Mutating a nanobody against a bacterial ABM domain

A phenylalanine on a helix, set among acidic side chains, marks the site studied here on a bacterial ABM domain-containing protein. Every structure is a prediction, and every effect comes from comparing computed interfaces, with nothing measured.

Target: MAFVVAATWKAKEGEEKRVEETIRIMTPLSRAEEGNLFYQAQVSPEDPRTFFLYEQYVDEAGYEAHKATSYFQENVFDYIIEYLEERSVKTYTTIDV

Starting nanobody: QVQLQESGGGLVQAGGSLRLSCAASGSISSITSNGWYRQAPGKEREFVAAISKSGDTDYRDSVKGRFTISRDNAKNTVYLQMNSLKPEDTAVYYCAAYTRPDGRPKRYWGQGTQVTVSS

Backbone model:
């Protein structure tokens, strides 16, 4: 059973490249975390300002550790969130089959 | 160029409340976000709460619903309201601030304030 995070980031107009660059910084760091099982961001083909981040962690504590990292605090709460028009985060657990 | 001073720590019984304050001085107009961290003896410093420039907040899961971070820009002060305190909340609490003078983050720490929660 994995803990799933589905985040949507909608960039403010003109900030698409800033958001993409931030994701490029975050992705390898997040993938290297002990508790991370999967980390992939996507951009909408219909709206280049809309990004979807799909993440999986071993458990909820793994996601909490991700949020506690310096690079999450530096790149998200200190930086990119001021350039987003919308940000949502929803959580799930896997249905293992 | 940013100095941070925590206050409001002390000894409290389990179930009690404390409000921590973090007063900022120096180049305070450059602060972009704030946070609270804690360190118990023999443990790594851990994230507790953060607040963005626009006021979005995030919390360590074990404190969510019990702790509230807030900021008073007129007083240049960040607060951590801690309710329903448990012995496992015992730690030195540090405030942090970020600035971005050249577009790159610089982090400042306070000196810490002790919080002790007795059973």
């Amino acid at each position: 059973m994995a803990f799933v995070v589905a985040a949507t980031w909608k960039a403010k107009e003109g900030e698409e490249k800033r958001v993409e660059e931030t994701i490029r910084i975050m992705t390898p760091l997040s993938r290297a975390e002990e508790g991370n099982l999967f980390y992939q961001a996507q951009v909408s083909p219909e709206d280049p300002r809309t990004f979807f981040l799909y993440e999986q962690y071993v458990d909820e504590a793994g996601y909490e550790a991700h949020k506690a990292t310096s690079y999450f605090q530096e790149n998200v709460f200190d930086y990119i969130i001021e350039y987003l028009e919308e940000r949502s985060v929803k959580t799930y657990t896997t249905i293992d089959v | 160029q940013v100095q941070l001073q925590e206050s409001g720590g002390g000894l409290v019984q389990a179930g009690g409340s404390l409000r921590l304050s973090c007063a900022a001085s120096g180049s305070i107009s450059s602060i972009t976000s704030n946070g609270w961290y804690r360190q118990a003896p023999g443990k790594e410093r851990e994230f507790v709460a953060a607040i963005s420039k626009s006021g979005d907040t995030d919390y360590r899961d074990s404190v969510k619903g019990r702790f509230t971070i807030s900021r008073d820009n007129a007083k240049n002060t960040v607060y951590l309201q801690m309710n329903s305190l448990k012995p496992e909340d015992t730690a030195v609490y540090y405030c942090a601030a970020y600035t971005r003078p050249d577009g790159r983050p610089k982090r400042y720490w306070g000196q810490g304030t002790q919080v002790t929660v007795s059973s």

Residues are numbered sequentially along each chain, without an antibody scheme. The phenylalanine is the target's F77, and the nanobody's CDR2 loop initially rests S52 and D58 against it. CDR1 hydrogen-bonds to target D78, CDR3 lies across target Q73, E74, D78 and Y79, and the framework reaches target E64 and A68.

Variant 1. The combination of T32A, S52I and D56F is predicted to be harmful. In the starting nanobody, T32 hydrogen-bonds to target D78, S52 rests on F77, and D56 grazes F77 and I81. All three become nonpolar, and the variant cannot be placed reliably on the target. No single mutation can be blamed, and the starting design stays.

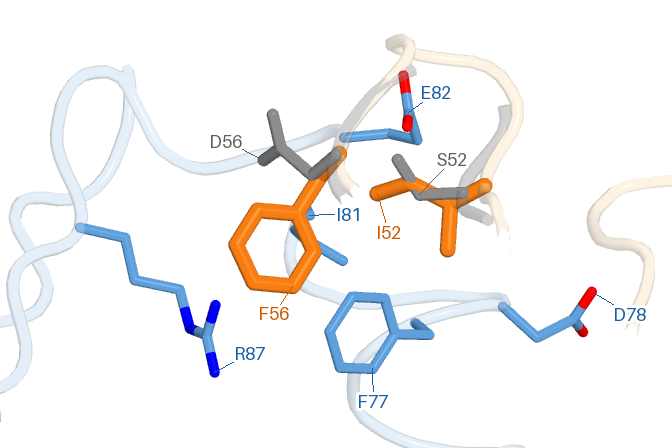
S52I and D56F laid onto the earlier pose near target F77 and I81, with old side chains gray, new ones orange and target residues blue. Dashes in these pictures mark polar contacts in a single prediction; some don't hold up in repeat predictions, and the text doesn't count them.

Variant 2. Y98G, in CDR3, is predicted to be helpful. The tyrosine lies against target Q73, E74 and D78, whereas glycine only brushes D78. The nanobody's R107 gains a salt bridge to D78, which suggests that removing the ring makes room for a better partner for this acid. Despite some losses, including the salt bridge from framework R60 to target E64, this becomes the best design so far.

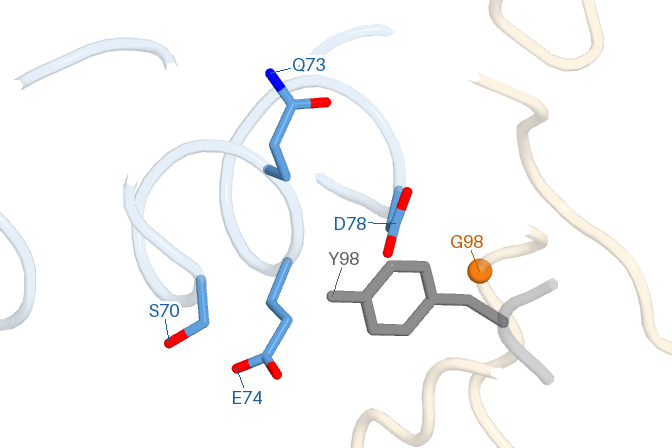
Y98G with target Q73, E74 and D78.

Variant 3. In CDR2, D58W is predicted to be very harmful. The aspartate forms a salt bridge with target K67 while resting against F77. Tryptophan leaves no dependable pose, plausibly because it both removes the charge and crowds the space beside the phenylalanine.

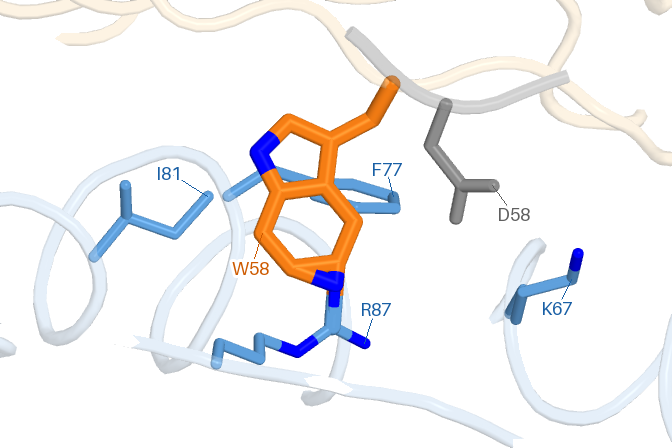
D58W beside target K67, F77, I81 and R87.

Variant 4. Together, S33A, G98Y and R107K are predicted to be strongly harmful. In the best design so far, S33 hydrogen-bonds to target D78 and R107 pairs with its charge. The variant removes the hydroxyl, shortens the basic side chain and restores the bulky ring. Its placement is uncertain, though each change could disturb the hold on D78.

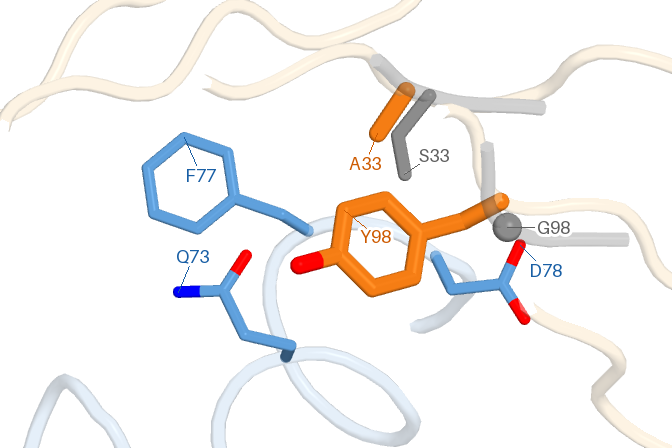
S33A and G98Y near target Q73, F77 and D78.

Variant 5. G98Y, K106Y and R107K, all in CDR3, are predicted to be very harmful as a set. The nanobody's K106 has no stable partner to lose, so suspicion falls more naturally on the other two positions, which face target D78. Without a trustworthy model of the complex, that remains an inference.

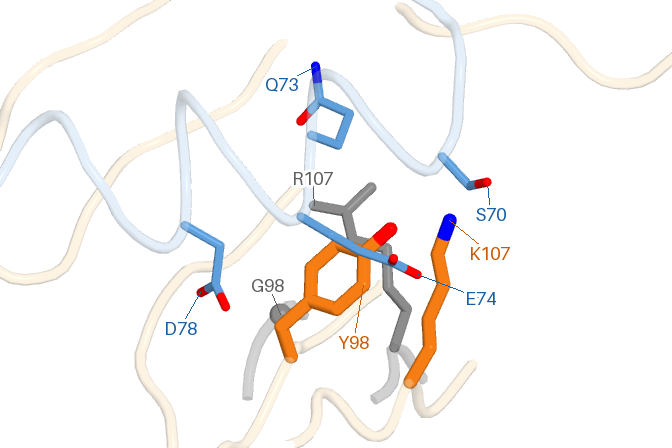
G98Y and R107K with target Q73, E74 and D78.

Variant 6. R107Q alone is predicted to be harmful. The arginine lies along target Q73 and E74 and ends in a salt bridge to D78. Glutamine can donate hydrogen bonds but is shorter and neutral, and the nanobody no longer settles into a clear position. Charge or reach probably matters here.

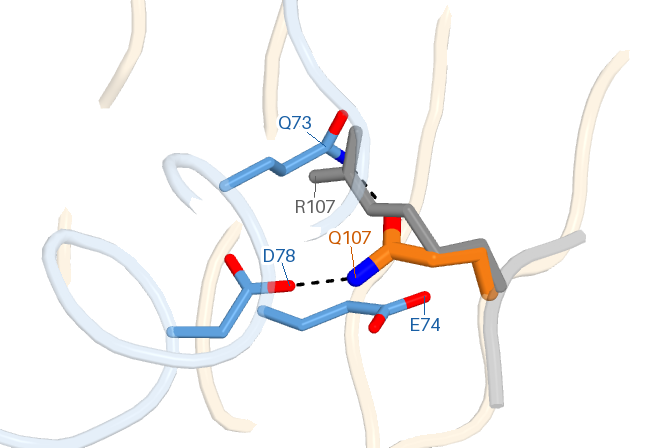
R107Q facing target Q73, E74 and D78.

Variant 7. The CDR3 mutation R100L is predicted to be highly harmful. R100 hydrogen-bonds to the backbone of target E74 and leans on Y79. A leucine side chain cannot make that bond and offers no positive charge to this acidic surface, which may be why no reliable pose emerges.

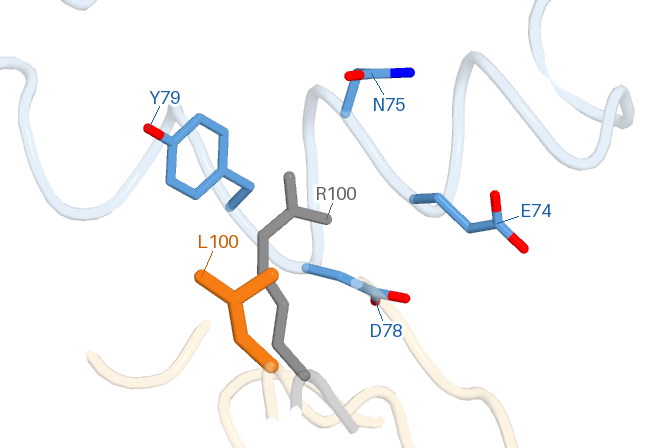
R100L near target E74, D78 and Y79.

Variant 8. S33F, in CDR1, is predicted to be very harmful. Serine fits against target D78 and hydrogen-bonds to it. Phenylalanine would put a large nonpolar ring next to that carboxylate, a likely mismatch, although the variant's own contacts cannot be assigned.

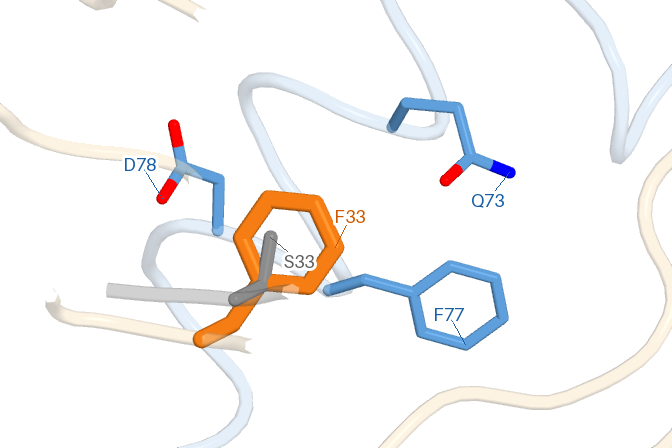
S33F beside target Q73, F77 and D78.

Variant 9. Changing CDR2 with S54N, D56E and D58K is predicted to be severely harmful. Beforehand, S54 hydrogen-bonds to target E82, D56 touches I81, and D58 pairs with K67. Afterwards the pose is unresolved. The charge reversal at position 58 is a natural suspect, since it would set lysine against lysine, but it is not tested alone.

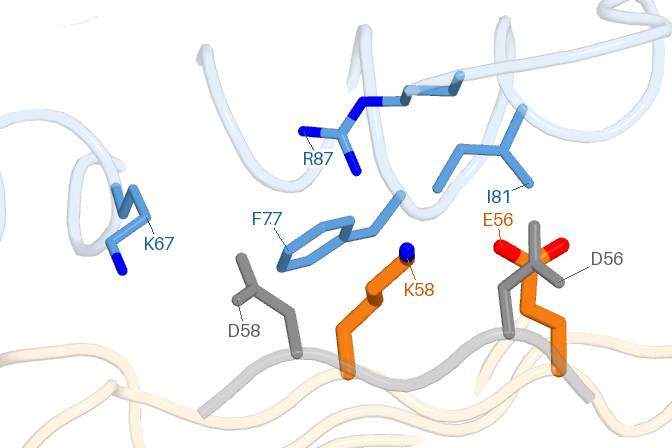
D58K and D56E with target K67, F77, I81 and R87.

Variant 10. G98D is predicted to be very harmful. Glycine sits just within reach of target D78, so an aspartate here would probably repel that acid and might compete for the nanobody's own R107. No convincing complex is modelled.

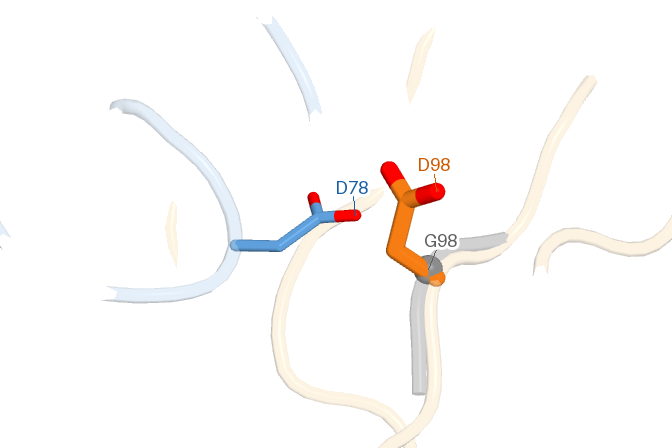
G98D laid onto the earlier pose, next to target D78.

Variant 11. In CDR2, K53H is predicted to be harmful. Lysine only skims target E82, while the histidine variant makes a backbone hydrogen bond with it. Elsewhere, nanobody S33 meets target F77, Y37 hydrogen-bonds to Q73, and D58 gains a salt bridge to R87. These gains do not explain the result, though losing a positive charge near E82 may contribute.

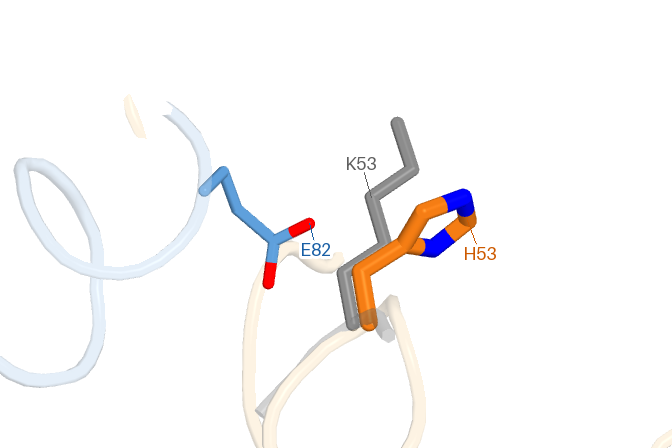
K53H next to target E82.

Variant 12. S33R, D56F and P105R, one in each CDR, are jointly predicted to be very harmful. The original residues contact target D78, I81 and E74, respectively, and their replacements cannot be located with confidence. Adding arginines opposite acids is apparently not enough, perhaps because these positions lack room.

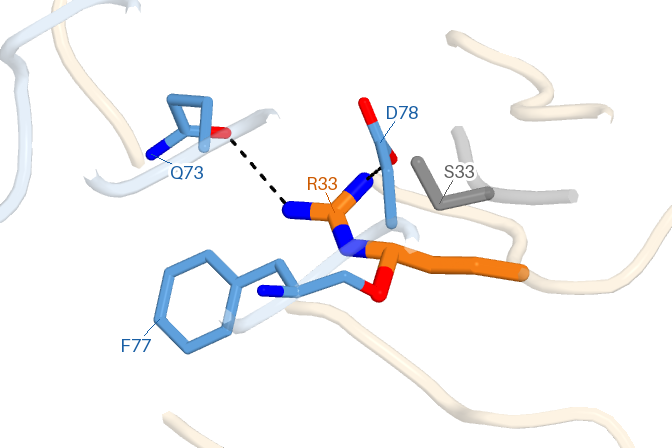
S33R near target Q73, F77 and D78.

Variant 13. The set S33K, G98R and P105N is predicted to be strongly harmful. Two small residues beside target D78 become long and basic, and the proline resting on target E74 is removed. The pose becomes indeterminate. Crowding around D78 and a change in CDR3 shape are both possible causes.

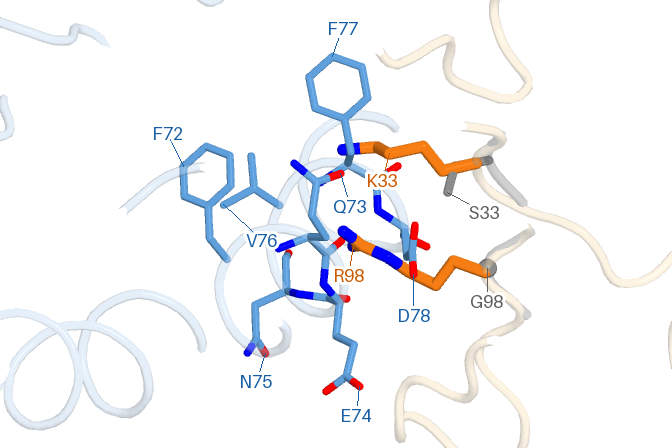
S33K and G98R laid onto the earlier pose, by target Q73, E74, F77 and D78.

Variant 14. R107T is predicted to be very harmful. Threonine is uncharged and probably too short to replace the arginine's contacts with target Q73, E74 and D78, and it gives no secure placement. It fares worse than glutamine, which hints that length matters as well as charge.

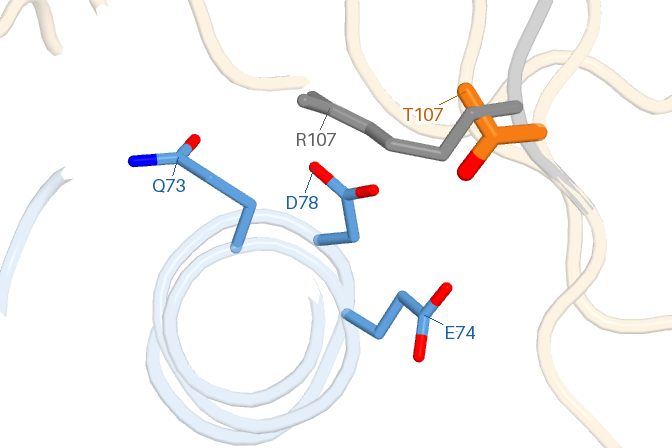
R107T with target Q73, E74 and D78.

Variant 15. On its own, P105N is predicted to be highly harmful. Proline presses against target E74, and its ring restricts the backbone. With asparagine the complex is poorly defined, possibly because CDR3 loosens. This mutation could by itself account for variant 13, without clearing the other two made there.

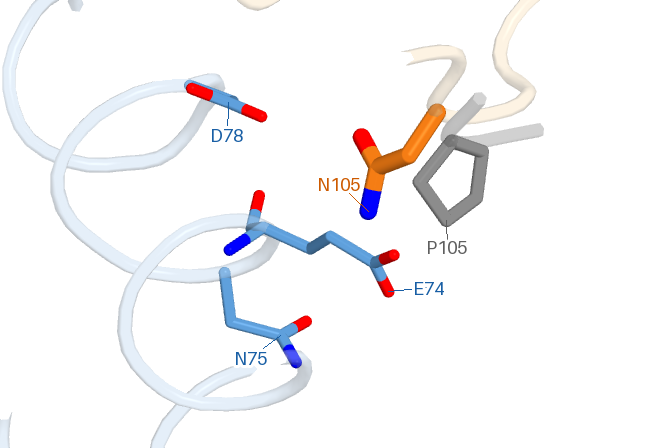
P105N beside target E74, N75 and D78.

Variant 16. Combining T32A, S52I and K53R is predicted to be helpful. I52 spans target F77 and I81, a good hydrophobic match, and R53 turns a glancing contact with E82 into a salt bridge. A32 stays against D78 without threonine's hydrogen bond. Nanobody S33 and F47 also close onto F77 and D58 pairs with R87, while positions 52 and 54 give up hydrogen bonds to E82. All three mutations are kept, with no way to divide the credit. Two also appear in variant 1, so D56F or the Y98 still present may be the problem there, or R53 may make the difference here.

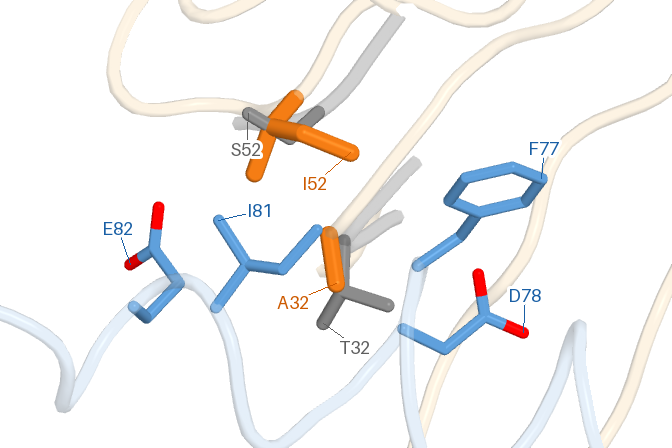
S52I and T32A with target F77, D78, I81 and E82.

Variant 17. S54N is predicted to be very helpful, and it is kept. By now the serine only grazes target E82, and asparagine lightly touches both I81 and E82, too small a difference to explain so large a gain. The same mutation is part of variant 9, where its companions or the earlier CDR2 sequence may mask its value.

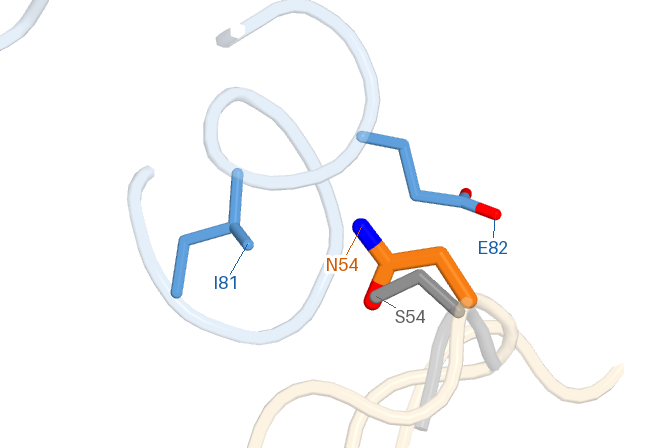
S54N near target I81 and E82.

The best design overall is variant 17, which carries T32A, S52I, K53R, S54N and Y98G. Its interface is modelled with confidence and is predicted to be far better than the starting one.

Final nanobody: QVQLQESGGGLVQAGGSLRLSCAASGSISSIASNGWYRQAPGKEREFVAAIIRNGDTDYRDSVKGRFTISRDNAKNTVYLQMNSLKPEDTAVYYCAAGTRPDGRPKRYWGQGTQVTVSS

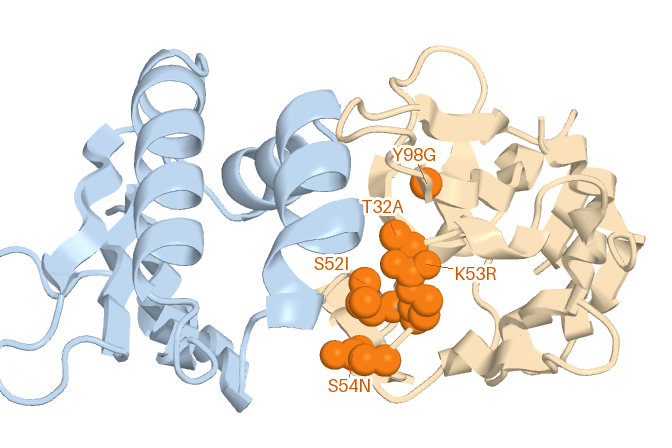
The whole final complex, with the target pale blue, the nanobody pale orange and side chains that differ from the start as orange spheres.

The predictions favor a binder that covers the target's F77 and I81 with nonpolar side chains and matches the surrounding charges at specific positions. In this nanobody, F47, A50 and I52 supply the cover. Target D78 is best served by a small hydrogen-bond donor at binder position 33 and an arginine at 107, with glycine at 98 apparently leaving room. In CDR2, the favored pattern is arginine at 53 for target E82, asparagine at 54, and aspartate at 58 for target K67 and R87. In CDR3, it is R100 against target D78 and Y79, and P105 against E74.

The predictions argue against a bulky ring at binder positions 33, 58 or 98, an acid at 98, histidine at 53, neutral replacements for R100 or R107, and trading P105 for asparagine. Although the site is largely acidic, every variant that adds lysine or arginine at a new position fares badly, always alongside other mutations, so the placement of a charge appears to count for more than the total.